The target is a bacterial DUF86 domain-containing protein.

Target sequence: MIIWRGQVLKEEIKARLVKHVAFLEEEIKDYAYFGQVTWNDYMANRSTRRDLERWIENIINSSIDIAKIILSSEGISLSDTYREVVLSLSLVKEFNNEEAEELSKWVRFRNIISHEYLDIKWTSMKRFIAETEQLYKRFLNNAKEYVKKKLQEDK

Starting binder sequence: HRRIRRVVQALVRELRREARNSPQPSIIQALIRLFEEEVDRLIERQERSGGSSSSESDFVDGILELMIAIIRAVRRLLRRERR

This is the structural model for those sequences.
């Protein structure tokens, strides 16, 4: 619970934001690893299936957590759904409408894949890997630019 | 640069809190001290340099990368203790 007053709250928020940025950067490094997982690997190995699902979840959830902190820091109200939270990033200078819309589409992806047949689930996860690497790399860079801006601001 | 020091101190407090459960907290504390020393060196260098806008941008980049590096190093050590 962060109920501290004034400058301590802002400083804790910035530190937490950097921690989420560091986490996302580490997860993004695994695109190459997961991109080389084959259908045979996926079918034969339950832990490989769990690792891939968890990794996608980690990327998506990290982007939501980062978005929540950025919006809160800008005084923008958090919407009731995570999709709308991520979409609201278009209100922040370092992000734009197209990026926010793409991110919001992938927010629902985690829930959709948990309910699919195994072959459809595999195809969907390969699509995530193929289509989102540059999206989340750009999001990470924009989040870093936001952090750097906030480290420079005078209070 | 007092504000950057305060953000760094907030991060250090969080990392020390995470390290409380480590069976080897002295290693994590030593890493945190090295991080703090490197932050101080960057701040002192920036204060001598006169503060051009490109110098300030490089300084802020360096601070952020140090913060990311210490977060990852501490997390890596905490994960290794679970093996």
């Amino acid at each position: 619970m962060i109920i501290w007053r004034g400058q301590v709250l802002k400083e804790e928020i910035k530190a937490r934001l950097v921690k989420h940025v560091a986490f996302l950067e580490e997860e993004i490094k695994d695109y190459a690893y997961f991109g080389q997982v084959t259908w045979n690997d996926y079918m034969a190995n339950r832990s490989t299936r769990r690792d891939l699902e968890r990794w996608i979840e980690n990327i998506i959830n990290s982007s939501i957590d980062i978005a929540k902190i950025i919006l809160s820091s800008e005084g923008i109200s958090l919407s009731d759904t995570y999709r709308e939270v991520v979409l609201s990033l278009s209100l922040v200078k370092e992000f734009n409408n197209e990026e926010a819309e793409e991110l919001s589409k992938w927010v629902r992806f985690r829930n959709i894949i948990s309910h699919e047949y195994l072959d459809i689930k595999w195809t969907s996860m390969k699509r995530f890997i193929a289509e989102t690497e540059q999206l989340y790399k750009r999001f990470l860079n924009n989040a870093k630019e936001y952090v750097k801006k906030k480290l420079q601001e005078d209070k | 640069h007092r504000r950057i020091r305060r953000v760094v101190q907030a991060l250090v407090r969080e990392l020390r809190r995470e390290a409380r459960n480590s069976p080897q907290p002295s290693i994590i504390q030593a890493l945190i001290r090295l991080f703090e020393e490197e932050v101080d060196r960057l701040i002192e260098r920036q204060e001598r340099s006169g503060g051009s806008s490109s110098s300030e941008s490089d300084f802020v980049d360096g601070i952020l990368e140090l913060m990311i590096a210490i977060i990852r190093a501490v997390r890596r050590l905490l994960r290794r203790e679970r093996r």

Every structure and outcome here is a computed prediction, not a lab measurement.

Carrying I71->S, the binder is predicted to attach about as firmly as the starting design, which stays the incumbent. In the binder's third helix, I71 packs against target V18, K19 and A22, while serine reaches only K19. Binder L64 also loses target V18, and R72 its salt bridge to target E26. The contacts don't explain why these losses cost so little.

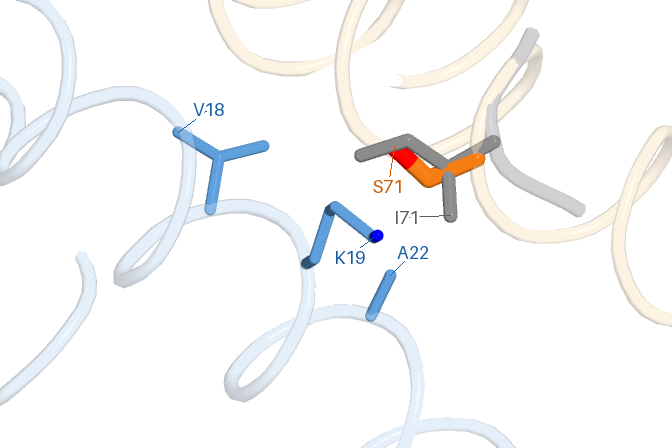
I71->S beside target V18, K19 and A22, with the old side chain gray, the new one orange and target residues blue. Each close-up shows one of several predicted models, with close polar atoms joined by dashes; the text follows the consensus of the predictions, so the two can differ.

With V7->L and E65->L, the binder likely ranks far below the incumbent. In the first helix, leucine at 7 keeps target K14 but trades E11 and L151 for A15, and binder R6 loses its salt bridge to E11. Leucine at 65 cannot replace glutamate's salt bridge to target K144. Either substitution could be responsible.

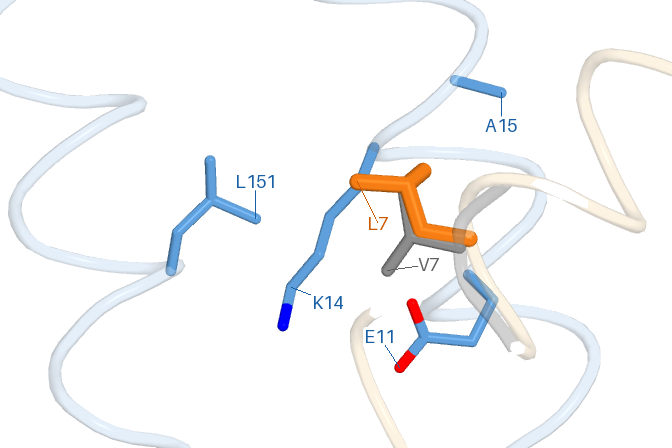
V7->L with target E11, K14, A15 and L151.

A10->P and L11->F leave the binder much weaker in the prediction. A10 normally rests against target E11 and E12, and L11 against A15 and K19. The mutant has no reliable modelled placement to compare, though proline may well disrupt the first helix.

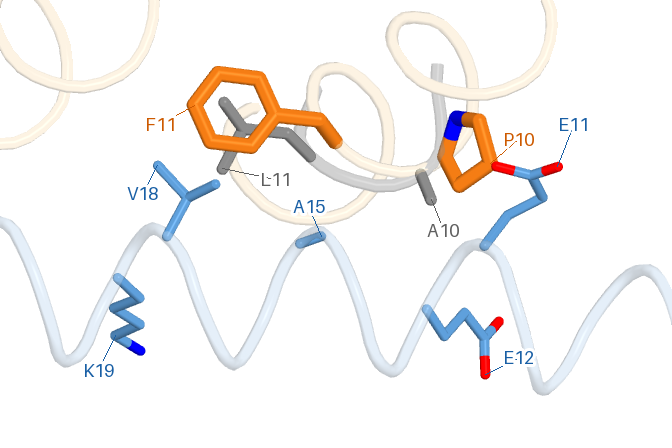
A10->P and L11->F with target E11, E12, A15, V18 and K19.

The combination of V12->A, E14->Q and G62->A is likely an improvement, and becomes the incumbent. Binder positions 12 and 62 make no lasting target contact before or after. E14 has a salt bridge to target K19, whereas glutamine packs against K19 and hydrogen-bonds to both it and E12. A neutral amide may suit a spot between opposite charges, but alanine at 62 could also steady the helix, so the credit stays unassigned.

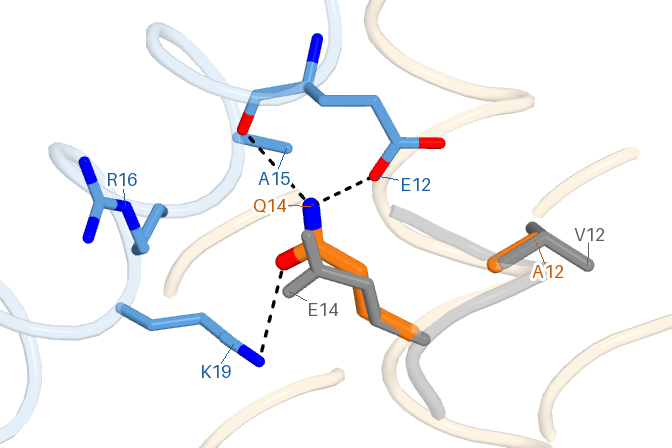
E14->Q and V12->A with target E12, A15, R16 and K19.

The mutant with R6->V and E18->S behaves as a poorer binder in the model. Valine still touches target E11, but loses arginine's salt bridge to it and the contact with target Q7. Serine gives up the salt bridge to target K19. Lost charge pairing is a plausible cause.

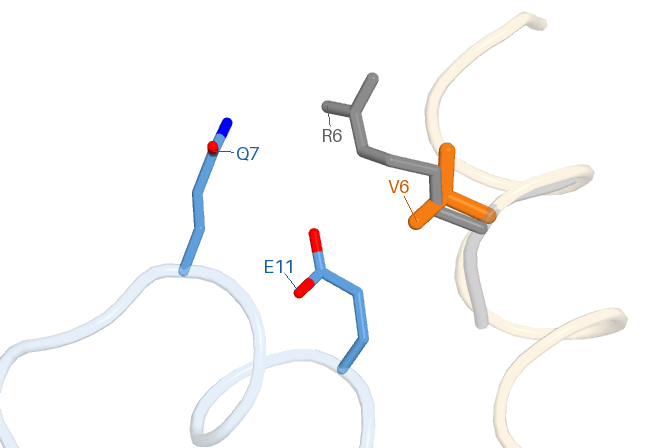
R6->V with target Q7 and E11.

Carrying L64->Y and R75->S, the binder is expected to attach far less firmly. Tyrosine keeps target K144 and K148 but swaps V18 for V147, and binder E65 loses its salt bridge to K144. Serine takes away a positive charge near target K19, which ought to help, so I suspect the bulky ring, though it isn't tested alone.

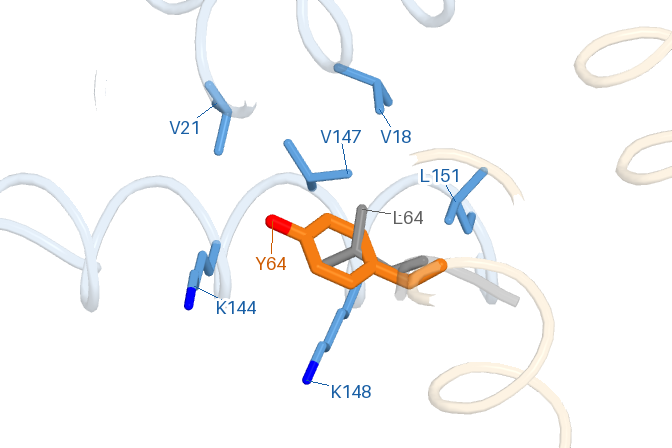
L64->Y with target V18, V21, K144, V147, K148 and L151.

With V7->T, the binder likely ranks alongside the incumbent. Threonine retains target K14 and L151, although it loses E11, as does the salt bridge from binder R6. Sharing valine's size and branching probably makes it an adequate stand-in.

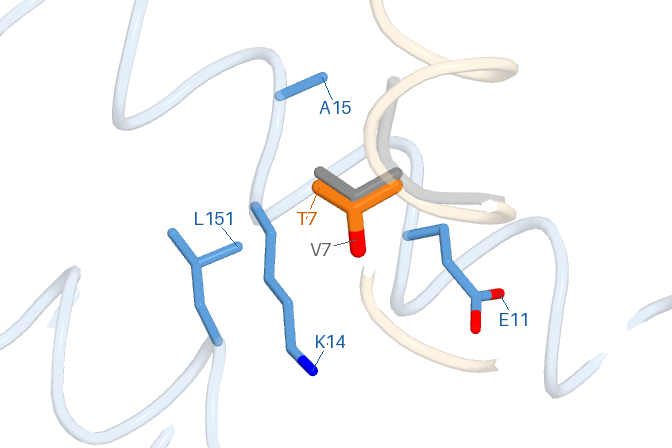
V7->T with target E11, K14, A15 and L151.

R76->V leaves the binder about equally good in the prediction. Arginine's salt bridge to target E26 disappears and valine makes no lasting contact, so that pairing seems dispensable.

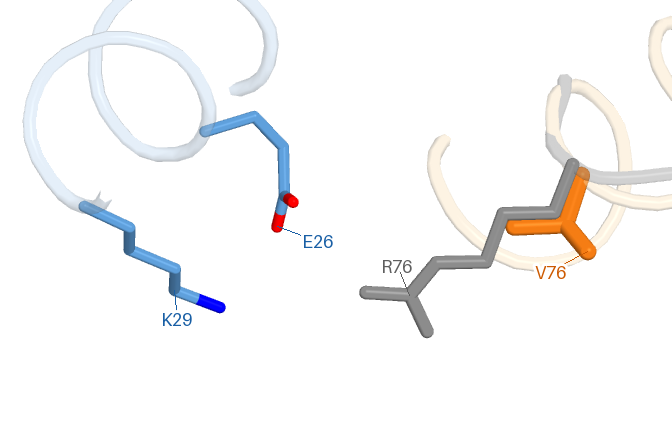
R76->V with target E26 and K29.

I71->L is likely a setback. Leucine packs against the same target V18, K19 and A22, while binder R75 moves from near K19 to target F23. The contacts offer no clear reason for the drop.

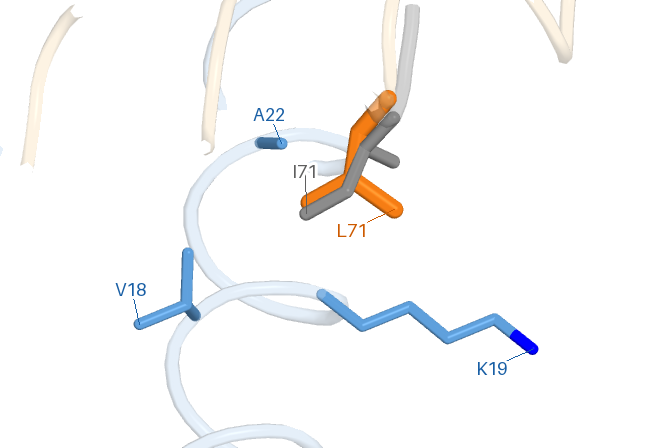
I71->L with target V18, K19 and A22.

The I71->Q mutant behaves as a badly compromised binder in the model. Glutamine keeps target K19 and A22 but loses V18. Binder Q14 also loses its hydrogen bond to K19, and R72 its salt bridges to target E25 and E26. Serine was tolerated and leucine was not, so polarity alone can't explain this; the site may dislike side chains that carry their bulk farther from the backbone.

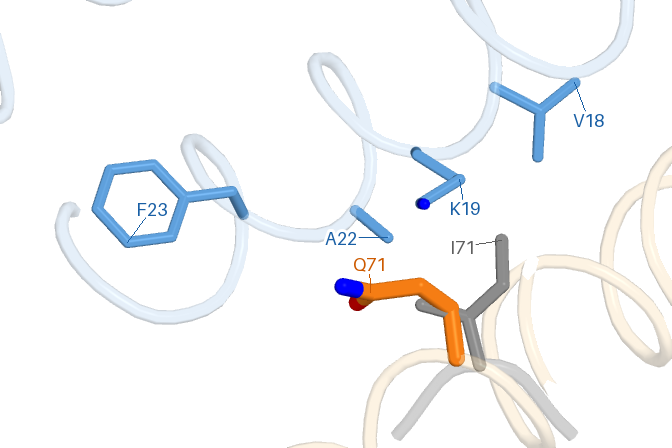
I71->Q with target V18, K19, A22 and F23.

Carrying S54->G, S55->N and V60->I, the binder is predicted to attach with about equal firmness. Binder positions 54 and 55 stay clear of the target, and isoleucine packs against target K148, L151 and Q152 just as valine does. Binder I4 loses L151 at no evident cost.

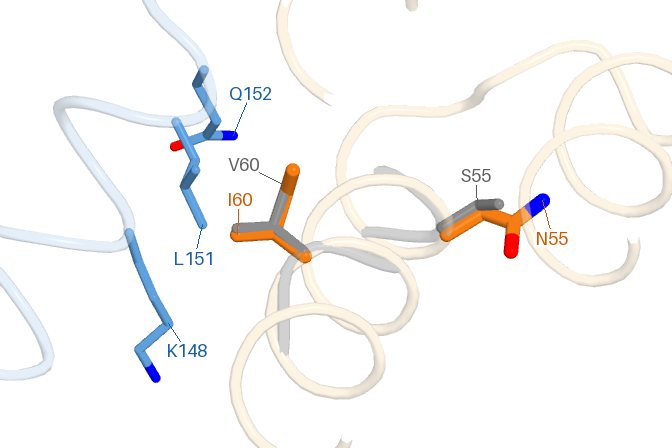
V60->I and S55->N with target K148, L151 and Q152.

With A10->M, the binder likely ranks below the incumbent. Methionine adds target A15 to alanine's contacts with E11 and E12. However, binder L11 loses A15, R13 loses its salt bridge to E12, and Q14 a hydrogen bond to E12. The longer side chain seems to crowd out its neighbors.

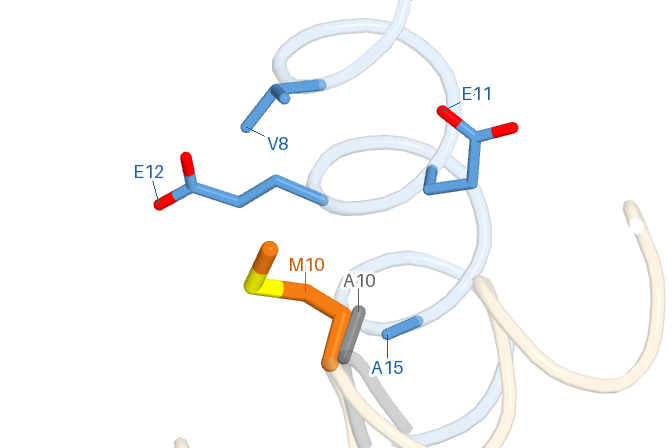
A10->M with target V8, E11, E12 and A15.

I68->R leaves the binder far weaker in the prediction. Arginine still touches target A22 and gains a salt bridge to E25, but brings its charge close to target K144. Binder L64 loses target V18, L11 loses A15, and I4 loses L151. Repulsion and disturbed packing probably outweigh the new pairing.

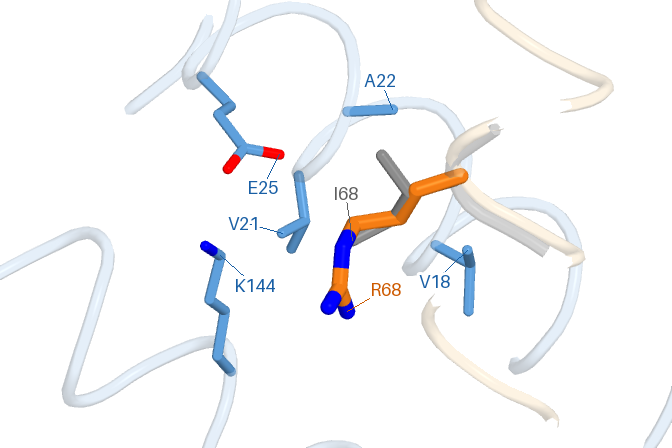
I68->R with target V18, V21, A22, E25 and K144.

Pairing V60->I with R72->Q is likely an improvement, and this mutant takes over as the incumbent. Position 60 keeps its contacts. Glutamine at 72 gives up the salt bridges to target E25 and E26, but still packs against E26, hydrogen-bonds to the backbone of A22 and removes a positive charge near K29. V60->I was part of a neutral mutant earlier, which points to the glutamine without isolating it.

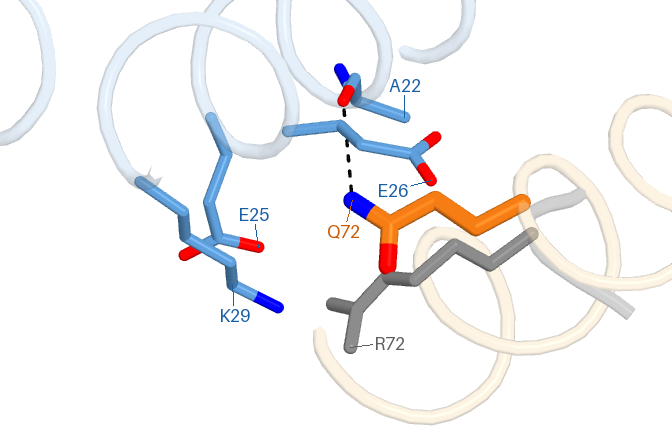
R72->Q with target A22, E25, E26 and K29.

The S54->G mutant behaves as the incumbent's equal in the model. Neither serine nor glycine makes a lasting target contact here, which fits the unchanged outcome.

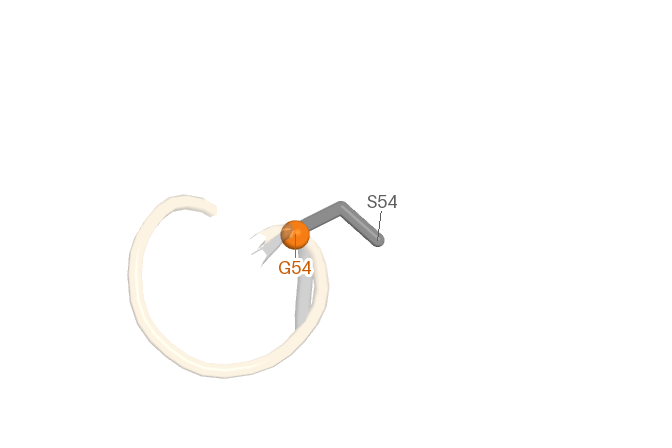
S54->G, with no target residue close enough to be drawn.

Carrying L11->F, the binder is expected to attach far less firmly. The ring keeps target A15 and K19 and reaches V18, but binder I71 loses V18 and A22. New salt bridges from binder R3 to target D154 and R79 to E26 don't compensate. Phenylalanine seems to wedge the third helix away, and could alone account for the earlier drop alongside A10->P.

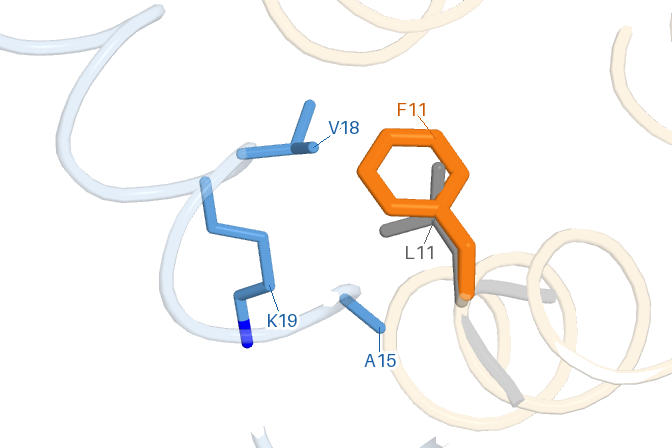
L11->F with target A15, V18 and K19.

With R3->K, L11->G and R79->Q, the binder likely ranks below the incumbent. Lysine touches target D154 as arginine does, and position 79 has no lasting contact either way. Glycine only grazes target A15 and loses K19, while binder Q14 loses its hydrogen bond to K19. The missing leucine is the likeliest cause, though it isn't isolated.

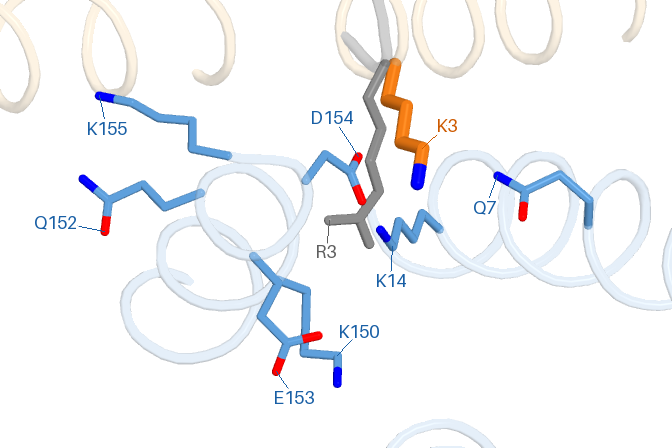
R3->K with target Q7, K14, K150, Q152, E153, D154 and K155.

R3->H leaves the binder stronger in the prediction, and is kept. Arginine only packs against target D154. Histidine packs against E11, K14, E153 and D154, and hydrogen-bonds to K14, D154 and the backbone of E153. Binder I4 regains target L151, and R6 adds a salt bridge to D154. A compact, mostly neutral ring that can donate and accept hydrogen bonds probably suits these mixed charges.

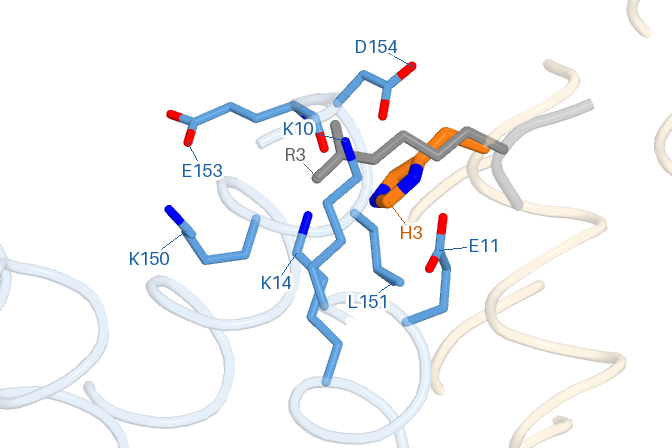
R3->H with target K10, E11, K14, K150, L151, E153 and D154.

The best design carries R3->H, V12->A, E14->Q, V60->I, G62->A and R72->Q. It is predicted to bind far better than the start, with a confidently modelled interface.

Final binder sequence: HRHIRRVVQALARQLRREARNSPQPSIIQALIRLFEEEVDRLIERQERSGGSSSSESDFIDAILELMIAIIQAVRRLLRRERR

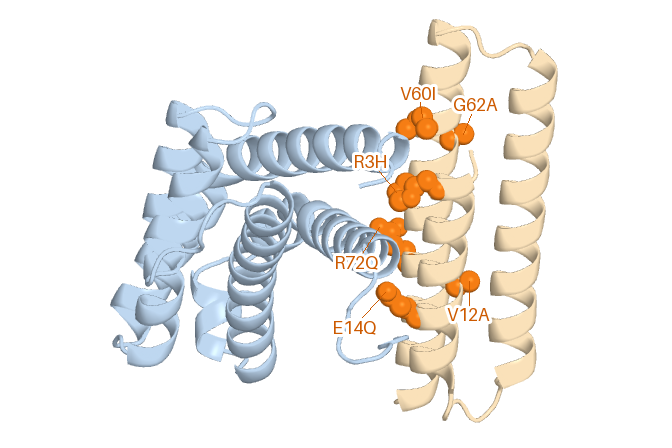
The final complex, with the target pale blue, the binder pale orange and side chains that differ from the start as orange spheres.

For this target, the predictions favor moderately sized aliphatic side chains over its A15, V18 and A22 patch and the nearby lysine stems: binder L11, L64, I68 and I71. Position 71 also tolerates serine, but not leucine or glutamine. They favor a small residue at 10, valine or threonine at 7, and valine or isoleucine at 60.

Where the target mixes charges, they favor neutral hydrogen bonders: histidine at 3 most clearly, and probably glutamine at 14 and 72. Binder R6, E18 and E65 are reasonable to keep opposite target E11, K19 and K144, although none was changed alone. Positions 54 and 76 have some freedom. The predictions argue against phenylalanine at 11, methionine at 10 and arginine at 68, and less directly against tyrosine at 64 and glycine at 11. Here, an added contact tends not to pay when it displaces the packing around it.